# Nanobody variants against a bacterial SRPBCC family protein

Target, an SRPBCC family protein: MKVFSKIDINKSVNEIINLIKSPNNLEKFHPFCKTNTIDVWNEYNKIDYVNYYSGKSYKRQFTNINANGYTLDIYEDRKLATITWTVTSINNKSFIEITADLNMPYSLKIINLIIFHVYVKHVMKNYLNAVTKGLKMYMETKEIIHEDQFGKHIWYSAY

Starting nanobody, numbered sequentially along the chain: QVQLVESGGGSVQAGGSLRLSCAASGVTRSILLEGWFRQAPGKQREFVAAIFVENGSTYYADSVKGRFTITRDNAKNTMYLQMDSLKPEDTAVYYCNADNMPGLSNYPEYWGQGTQVTVSS

Predicted starting complex, target first:
């Protein structure tokens, strides 16, 4: 069950790639990330945490790092989703796409389908759109994105 | 904790009607989706109907569309299943269900103990 956000960024592919592969990078542009802390950060193994203003914390295990971006798995008590960050260039315009492939948790498939399509899809789309917008704004203006700069999120903001 | 209690089950002739109730108690404003499932002997539990609490949107299994109606009384925290034009294949234990998803990793789901519906020819 997939959700994505895609946005153009007026920077080169290499500039975008260099940022999103940097340690602690979410702290600069992610409007819901309080801290982006490192567990393991070397050439072949990357593990970090996104610590949200809500108090939630997800472990990010990078699984495929390539020239165009990366794929990672996110965990709390179990694997929650696979996330793919892809940077492309089309007609000399750079794009970032973030896709979340959610591991919906209910044992009954129909509950997962209903809750995803009527609720989770929209909640996650709102989340991903705020992240891609934050990345664009940070890269194009050099201004750090502040807590909830594009509105609160029901799962990840402090209340 | 949410607690769910079904009532209204019983026996009826084919073509008859029954109305099931599911009363919810506890921290009910955290409920996102409520529904009915059924299980006949020797079969897997199957979906019957659901209602999205926030906006009242309803969902039905194909086998019950046009015959069953799910509703919710928000003041009483009670969900209803009106079952009309009952058929012998509707015979099952009926379970109410309540679900929430306050995050990707937290997915509380609640089930009633079930109520028997028997439809005789």
């Amino acid at each position: 069950m997939k959700v994505f956000s895609k946005i153009d960024i007026n920077k080169s592919v290499n500039e975008i790639i260099n940022l999103i592969k940097s340690p602690n990078n979410l702290e600069k542009f992610h409007p819901f990330c309080k801290t982006n802390t490192i567990d393991v950060w070397n050439e072949y193994n990357k593990i970090d945490y996104v610590n949200y203003y809500s108090g939630k914390s997800y472990k990010r295990q990078f699984t495929n790092i390539n020239a165009n971006g990366y794929t990672l798995d996110i965990y709390e008590d179990r694997k929650l989703a696979t996330i793919t960050w892809t940077v492309t260039s089309i007609n000399n315009k750079s794009f970032i796409e973030i896709t979340a492939d959610l591991n919906m948790p209910y044992s009954l498939k129909i509950i997962n389908l209903i809750i995803f399509h009527v609720y989770v899809k929209h909640v996650m789309k709102n989340y991903l759109n705020a992240v891609t917008k934050g990345l664009k704004m940070y890269m194009e203006t050099k201004e750090i994105i502040h807590e909830d700069q594009f509105g609160k999120h029901i799962w990840y903001s402090a209340y | 904790q949410v607690q769910l209690v079904e009532s209204g089950g019983g026996s009826v002739q084919a073509g008859g009607s029954l109305r099931l109730s599911c009363a919810a108690s506890g921290v009910t404003r955290s409920i996102l989706l409520e529904g009915w499932f059924r299980q006949a002997p020797g079969k897997q539990r199957e979906f019957v109907a659901a209602i999205f609490v926030e906006n009242g949107s309803t969902y039905y299994a194909d086998s019950v569309k046009g015959r069953f109606t799910i509703t919710r009384d928000n003041a009483k925290n009670t969900m209803y299943l009106q079952m009309d034009s009952l058929k012998p294949e509707d015979t099952a234990v009926y379970y109410c269900n309540a679900d929430n998803m306050p995050g990707l990793s937290n997915y509380p789901e609640y089930w009633g103990q079930g109520t028997q519906v028997t439809v005789s020819s």

All structures and outcomes here are computed predictions, and none has been measured.

## CDR3 and its neighbours

What does changing the binder's Asn106 to Asp in CDR3 do?

Result: Predicted binding is stronger, and this variant becomes the incumbent. Neither side chain steadily touches the target. The binder's Leu32 gains contact with target Ile115, but the contacts do not explain the improvement.

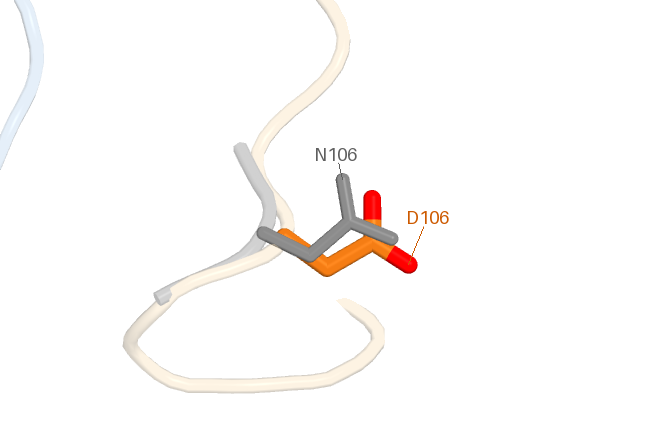
Asn106 to Asp, with the old side chain gray and the new one orange; target residues, blue in these close-ups, are too distant to appear here. These views use one predicted model apiece and draw its polar contacts as dashes; the text counts only contacts that most of the models share.

How does the binder fare with Leu33 to Met in CDR1 and Ser105 to Asp in CDR3?

Result: The pair is predicted to stabilize the complex and is carried forward. Met33 keeps leucine's contacts with the target's helical Ile114 and Ile115. Ser105 hydrogen-bonded to target Glu76; Asp105 instead forms a salt bridge with target Lys56 and a hydrogen bond to Tyr58. These may outweigh its closeness to the like-charged Glu76, though neither substitution is tested alone.

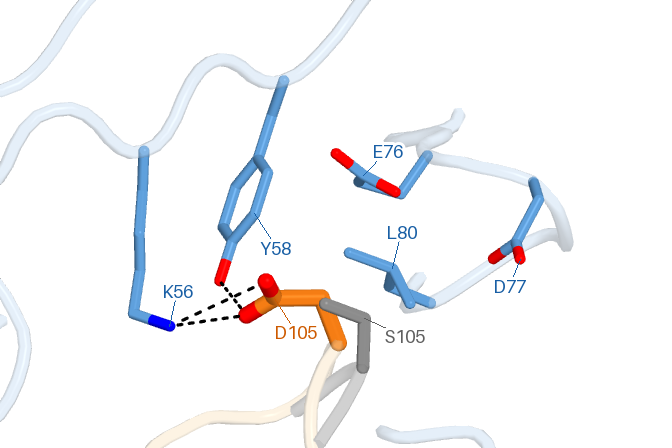
Ser105 to Asp, beside target Lys56, Tyr58, Glu76 and Leu80.

What follows from Pro102 to Arg in the binder's CDR3?

Result: Predicted binding is about the same, so the incumbent stays. Proline only grazes target Lys56 and Trp155. Arginine gains a backbone hydrogen bond to Lys56, but its long, charged side chain finds no steady partner.

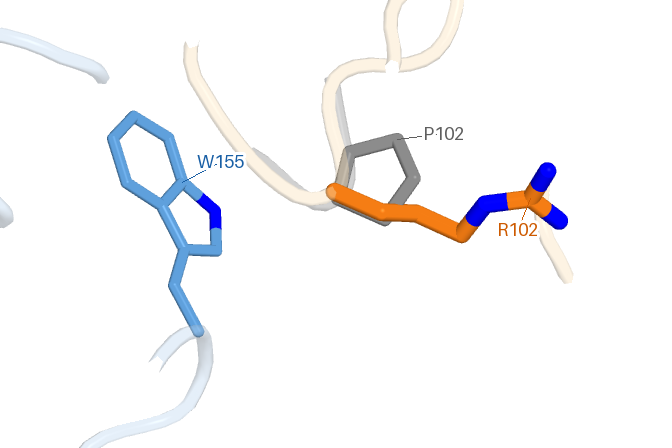
Pro102 to Arg, near target Trp155.

What happens when the binder combines Leu32 to Val in CDR1 with Asn100 to Ser and Gly103 to Asp in CDR3?

Result: The modelled interaction gets much weaker. The shorter Val32 keeps target Ile115 but loses Tyr119, and Ser100 lacks the backbone hydrogen bond to target Tyr106. Asp103 gains a salt bridge to target Lys56 and a hydrogen bond to Trp155, apparently too little to compensate. No single substitution can be blamed.

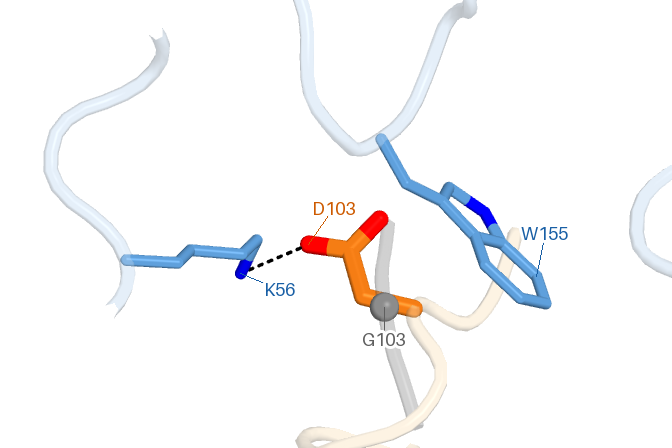
Gly103 to Asp, with target Lys56 and Trp155.

Does Pro108 to Asn in the binder's CDR3 matter?

Result: The variant is level with the incumbent by the score and is not kept. Both residues merely brush target Tyr106, suggesting that the proline ring is dispensable here.

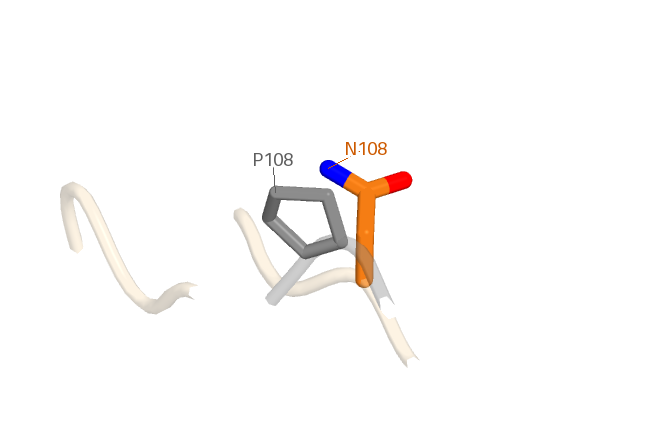
Pro108 to Asn, with no target residue close enough to draw.

What is the effect of Leu104 to Gln in the binder's CDR3?

Result: Predicted binding is weaker. Leucine nestles against target Leu80, Leu102 and Trp155 and makes a backbone hydrogen bond to Arg78. Glutamine holds none of these contacts, probably because its polar amide suits the greasy patch poorly.

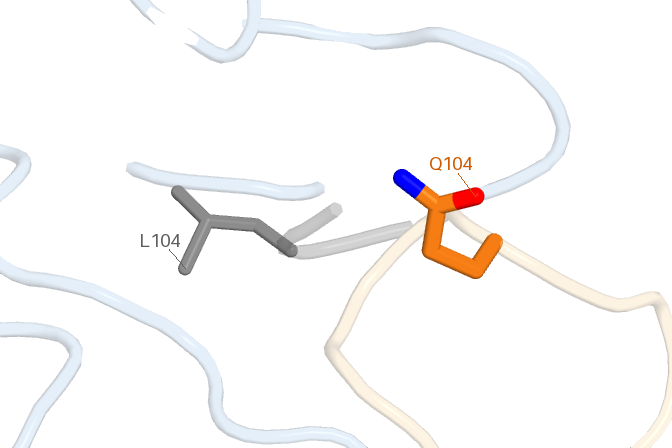
Leu104 to Gln, with the old binder laid onto the new pose and no target residue close enough to draw.

## CDR2 and the length of CDR3

How does the complex respond to Tyr59 to Val in the binder's CDR2?

Result: This substitution is predicted to destabilize it greatly. Tyrosine lies against the target's helical Ile114 and Val118, whereas the valine variant cannot be placed with confidence. Valine is hydrophobic too, so the reach and broad face of the ring probably matter.

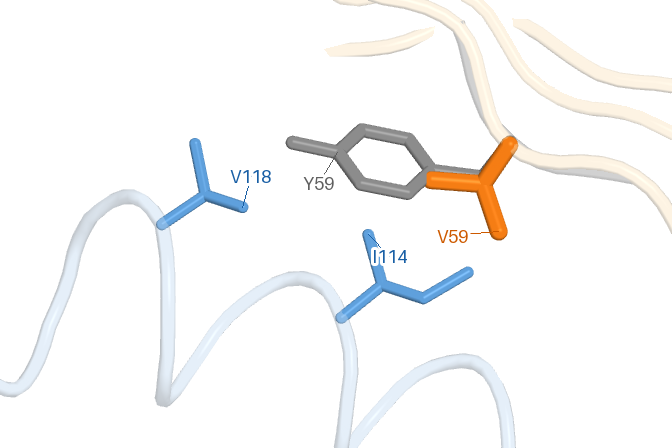
Tyr59 to Val, laid onto the earlier design's pose beside target Ile114 and Val118.

What comes of Asn97 to Gln at the base of the binder's CDR3?

Result: The variant is inferior by the score. The longer glutamine rests against target Ile111, which asparagine only skims. However, the binder's Asn100 loses its backbone hydrogen bond to target Tyr106, and its Met101 leaves target Met104 and Pro105. The extra length may displace the loop.

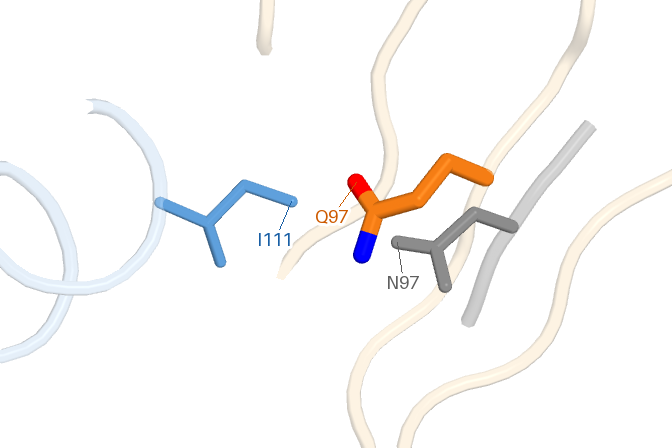
Asn97 to Gln, next to target Ile111.

How does the binder's Leu104 to Pro compare with the incumbent?

Result: Predicted binding is essentially unchanged, and leucine stays. Proline gives up target Arg78, Leu80 and Leu102, keeps Trp155, and meets Tyr58 and Tyr156. Set beside the glutamine variant, this suggests that nonpolar contact matters more here than an exact shape.

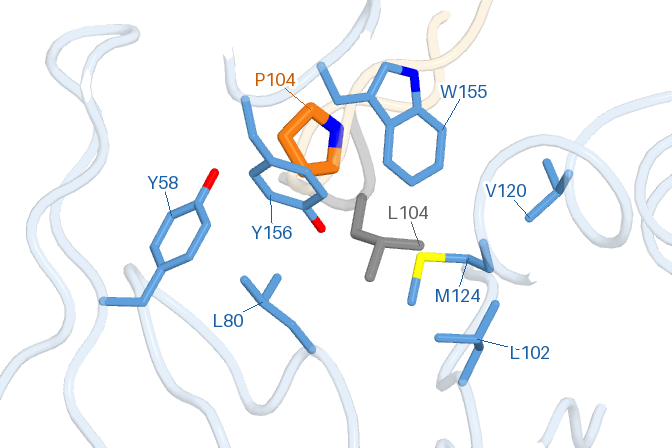
Leu104 to Pro, among target Tyr58, Leu80, Leu102, Trp155 and Tyr156.

What does Glu109 to Phe do in the binder's CDR3?

Result: The modelled interaction gets far weaker. Both side chains touch target Tyr106, so the ring wins no new partner. Meanwhile, the binder's Leu32 loses target Ile115, its Phe37 loses Ile110, and its Asn100 loses the bond to Tyr106. Replacing the flexible acid may unsettle the wider fit.

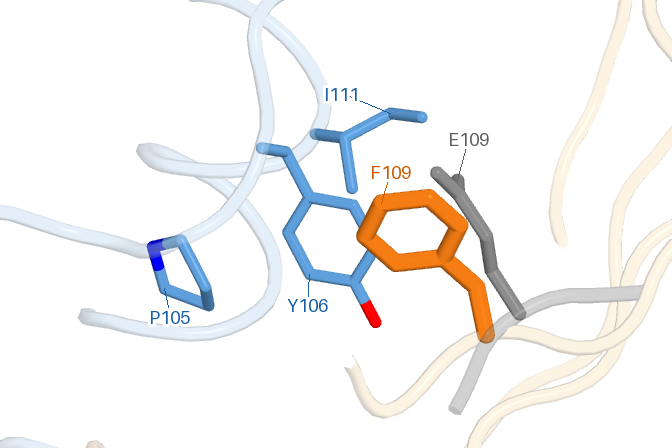
Glu109 to Phe, near target Pro105, Tyr106 and Ile111.

What happens with Tyr59 to Asp and Leu104 to Tyr together in the binder?

Result: Predicted binding is much weaker. No reliable pose emerges, so the new contacts are unknown. Aspartate puts a charge where the ring covered target Ile114 and Val118. Losing that ring could suffice, as the valine variant suggests, which leaves the effect of Tyr104 unresolved.

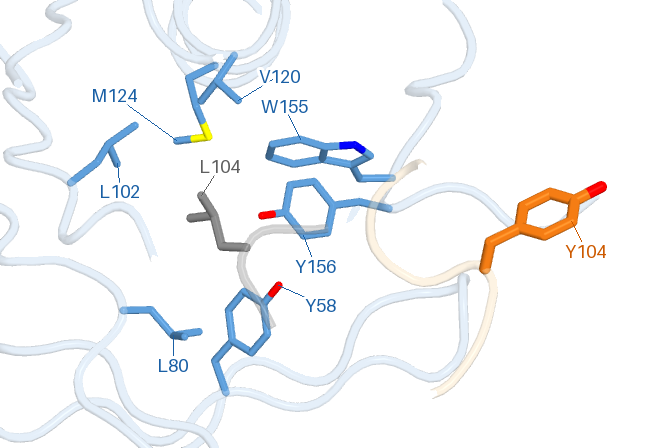
Leu104 to Tyr, laid onto the earlier design's pose among target Tyr58, Leu80, Leu102 and Trp155.

## The target's helical face and adjoining loops

How does the binder fare with Ala50 to Ile in CDR2, plus Gly103 to Trp and Asp105 to Glu in CDR3?

Result: The combination is predicted to destabilize the complex. Ile50 makes fuller contact with target Ile114, and Trp103 reaches target Leu80, Leu102, Met104, Val120 and Trp155. Yet Glu105 has no steady partner, forfeiting aspartate's bonds to target Lys56 and Tyr58. Either its extra length or the bulky tryptophan could be responsible.

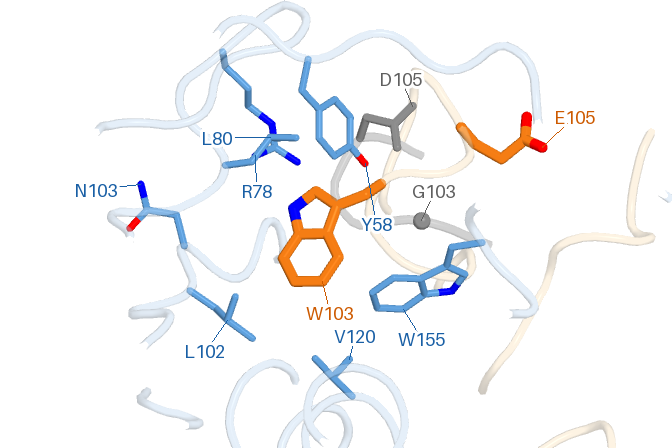
Gly103 to Trp and Asp105 to Glu, with target Tyr58, Leu80, Leu102, Val120 and Trp155.

What follows from the binder's Phe52 to Tyr in CDR2 and Tyr107 to Glu in CDR3?

Result: The variant is far inferior by the score. Tyr52 keeps target Val118 but loses Ile114 and Ile115, perhaps because its hydroxyl is unwelcome there. Glu107 loses the ring's contacts with target Arg78, Pro105 and Tyr106. Either change could account for the drop.

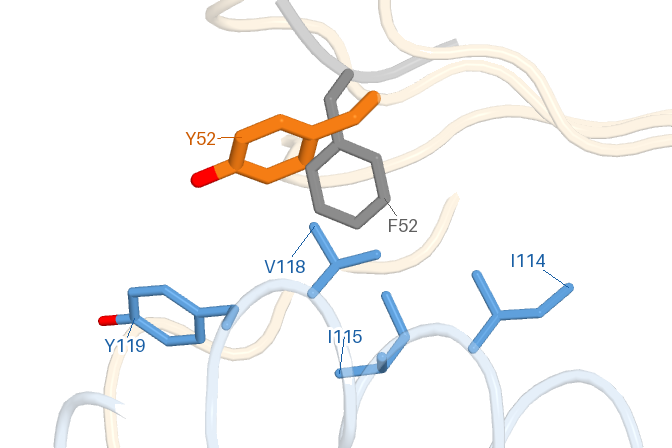
Phe52 to Tyr, against target Ile114, Ile115, Val118 and Tyr119.

What is the effect of Met33 to Trp and Pro102 to Met in the binder?

Result: The modelled interaction gets weaker. Trp33 trades target Ile114 for Ile111 while keeping Ile115, and Met102 gains target Ile154 and a backbone hydrogen bond to Lys56. The binder's Leu32 and Phe37 each lose helix contact, so tryptophan may be too bulky, though its effect is not isolated.

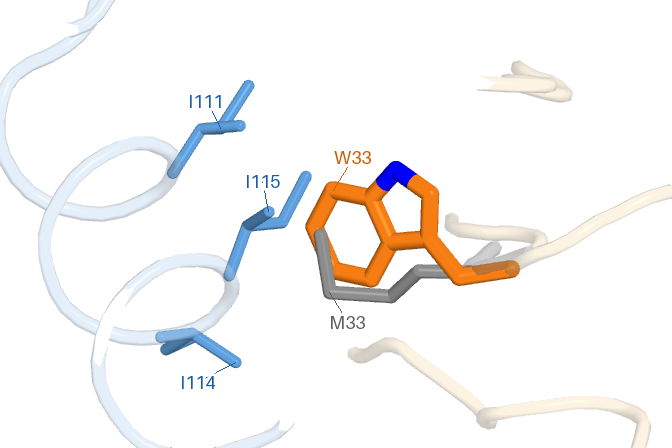
Met33 to Trp, facing target Ile111, Ile114 and Ile115.

How does the binder respond to Phe52 to Leu with Glu109 to Ile?

Result: Predicted binding is far weaker. Like tyrosine, Leu52 keeps only target Val118, letting go of Ile114 and Ile115. Ile109 still touches target Tyr106, but the binder's Phe37 again loses target Ile110. Both changes echo earlier losses, and their shares cannot be separated.

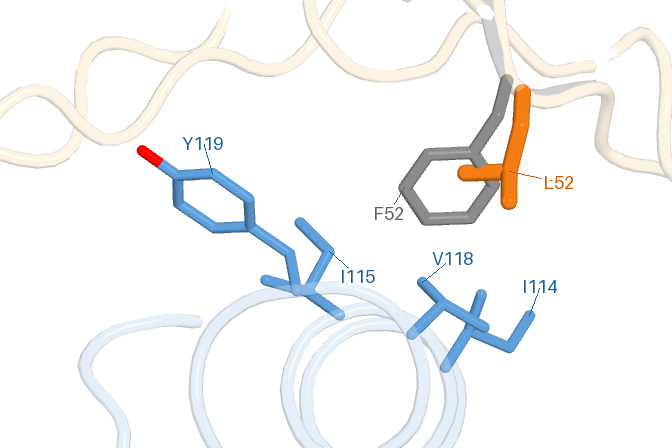
Phe52 to Leu, against target Ile114, Ile115, Val118 and Tyr119.

What comes of combining Asn100 to Asp, Pro102 to Arg and Pro108 to Asn in the binder's CDR3?

Result: The variant is superior by the score and becomes the incumbent. Asp100 preserves the backbone hydrogen bond to target Tyr106, Arg102 adds one to target Lys56, and Asn108 remains peripheral. The latter two substitutions were each neutral alone, pointing to Asp100 or to a joint effect. The contacts do not settle which.

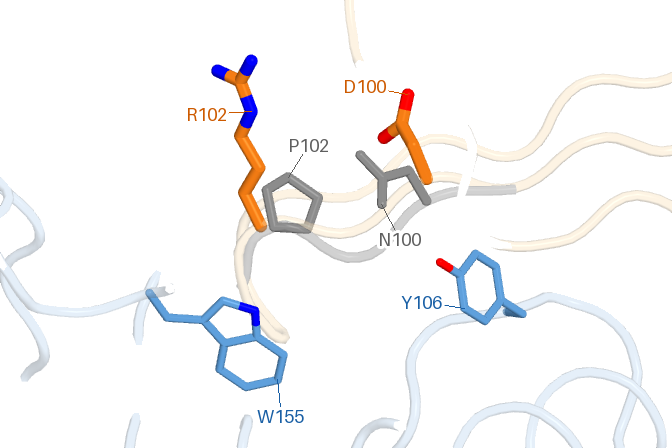
Pro102 to Arg and Asn100 to Asp, with target Tyr106 and Trp155.

What do Asp99 to Phe and Arg102 to Leu do in the binder's CDR3?

Result: The modelled interaction is about as strong, and the incumbent stays. Phe99 adds target Ile111 to aspartate's partners, Tyr106 and Ile115, but the binder's Trp111 loses that same isoleucine, a possibly even trade. Leu102 keeps the backbone bond to target Lys56, which evidently needs no arginine.

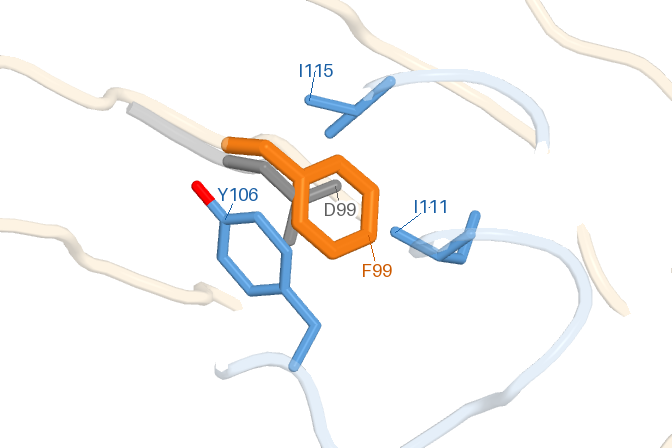
Asp99 to Phe, beside target Tyr106, Ile111 and Ile115.

## The whole interface

The best design carries Leu33 to Met, Asn100 to Asp, Pro102 to Arg, Ser105 to Asp, Asn106 to Asp and Pro108 to Asn. Its predicted binding is far stronger than the starting nanobody's, and its interface is modelled with confidence.

Its sequence: QVQLVESGGGSVQAGGSLRLSCAASGVTRSILMEGWFRQAPGKQREFVAAIFVENGSTYYADSVKGRFTITRDNAKNTMYLQMDSLKPEDTAVYYCNADDMRGLDDYNEYWGQGTQVTVSS

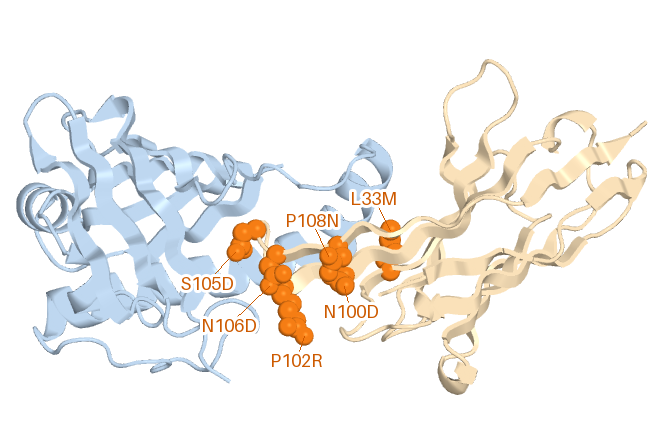
The final complex, with the target pale blue, the binder pale orange and side chains that differ from the start as orange spheres.

The predictions favor hydrophobic cover for the target's helical Ile110, Ile111, Ile114, Ile115, Val118 and Tyr119. The binder supplies it through Leu32, Met33, Phe52 and Tyr59, together with the untested framework residues Phe37, Phe47 and Trp111. The case for a large ring is clearest at position 59, while the evidence for Phe52 comes only from paired substitutions.

In the binder's CDR3, they favor a nonpolar residue at 104, either leucine or proline, and the short acid Asp105 facing target Lys56 and Tyr58. Met101, Tyr107, Glu109 and the backbone of Asp100 hold the target's loop around Tyr106, with Glu109 also hydrogen-bonding to target Ser107 in the best design. Aspartate is favored at binder position 106 for unclear reasons, and positions 102 and 108 appear tolerant.

The predictions argue against shrinking the binder's Tyr59, putting a polar amide at 104, lengthening Asn97 or making Glu109 hydrophobic. With less certainty, they also disfavor tryptophan at 33 and replacing Gly103, where new local contacts come with losses elsewhere.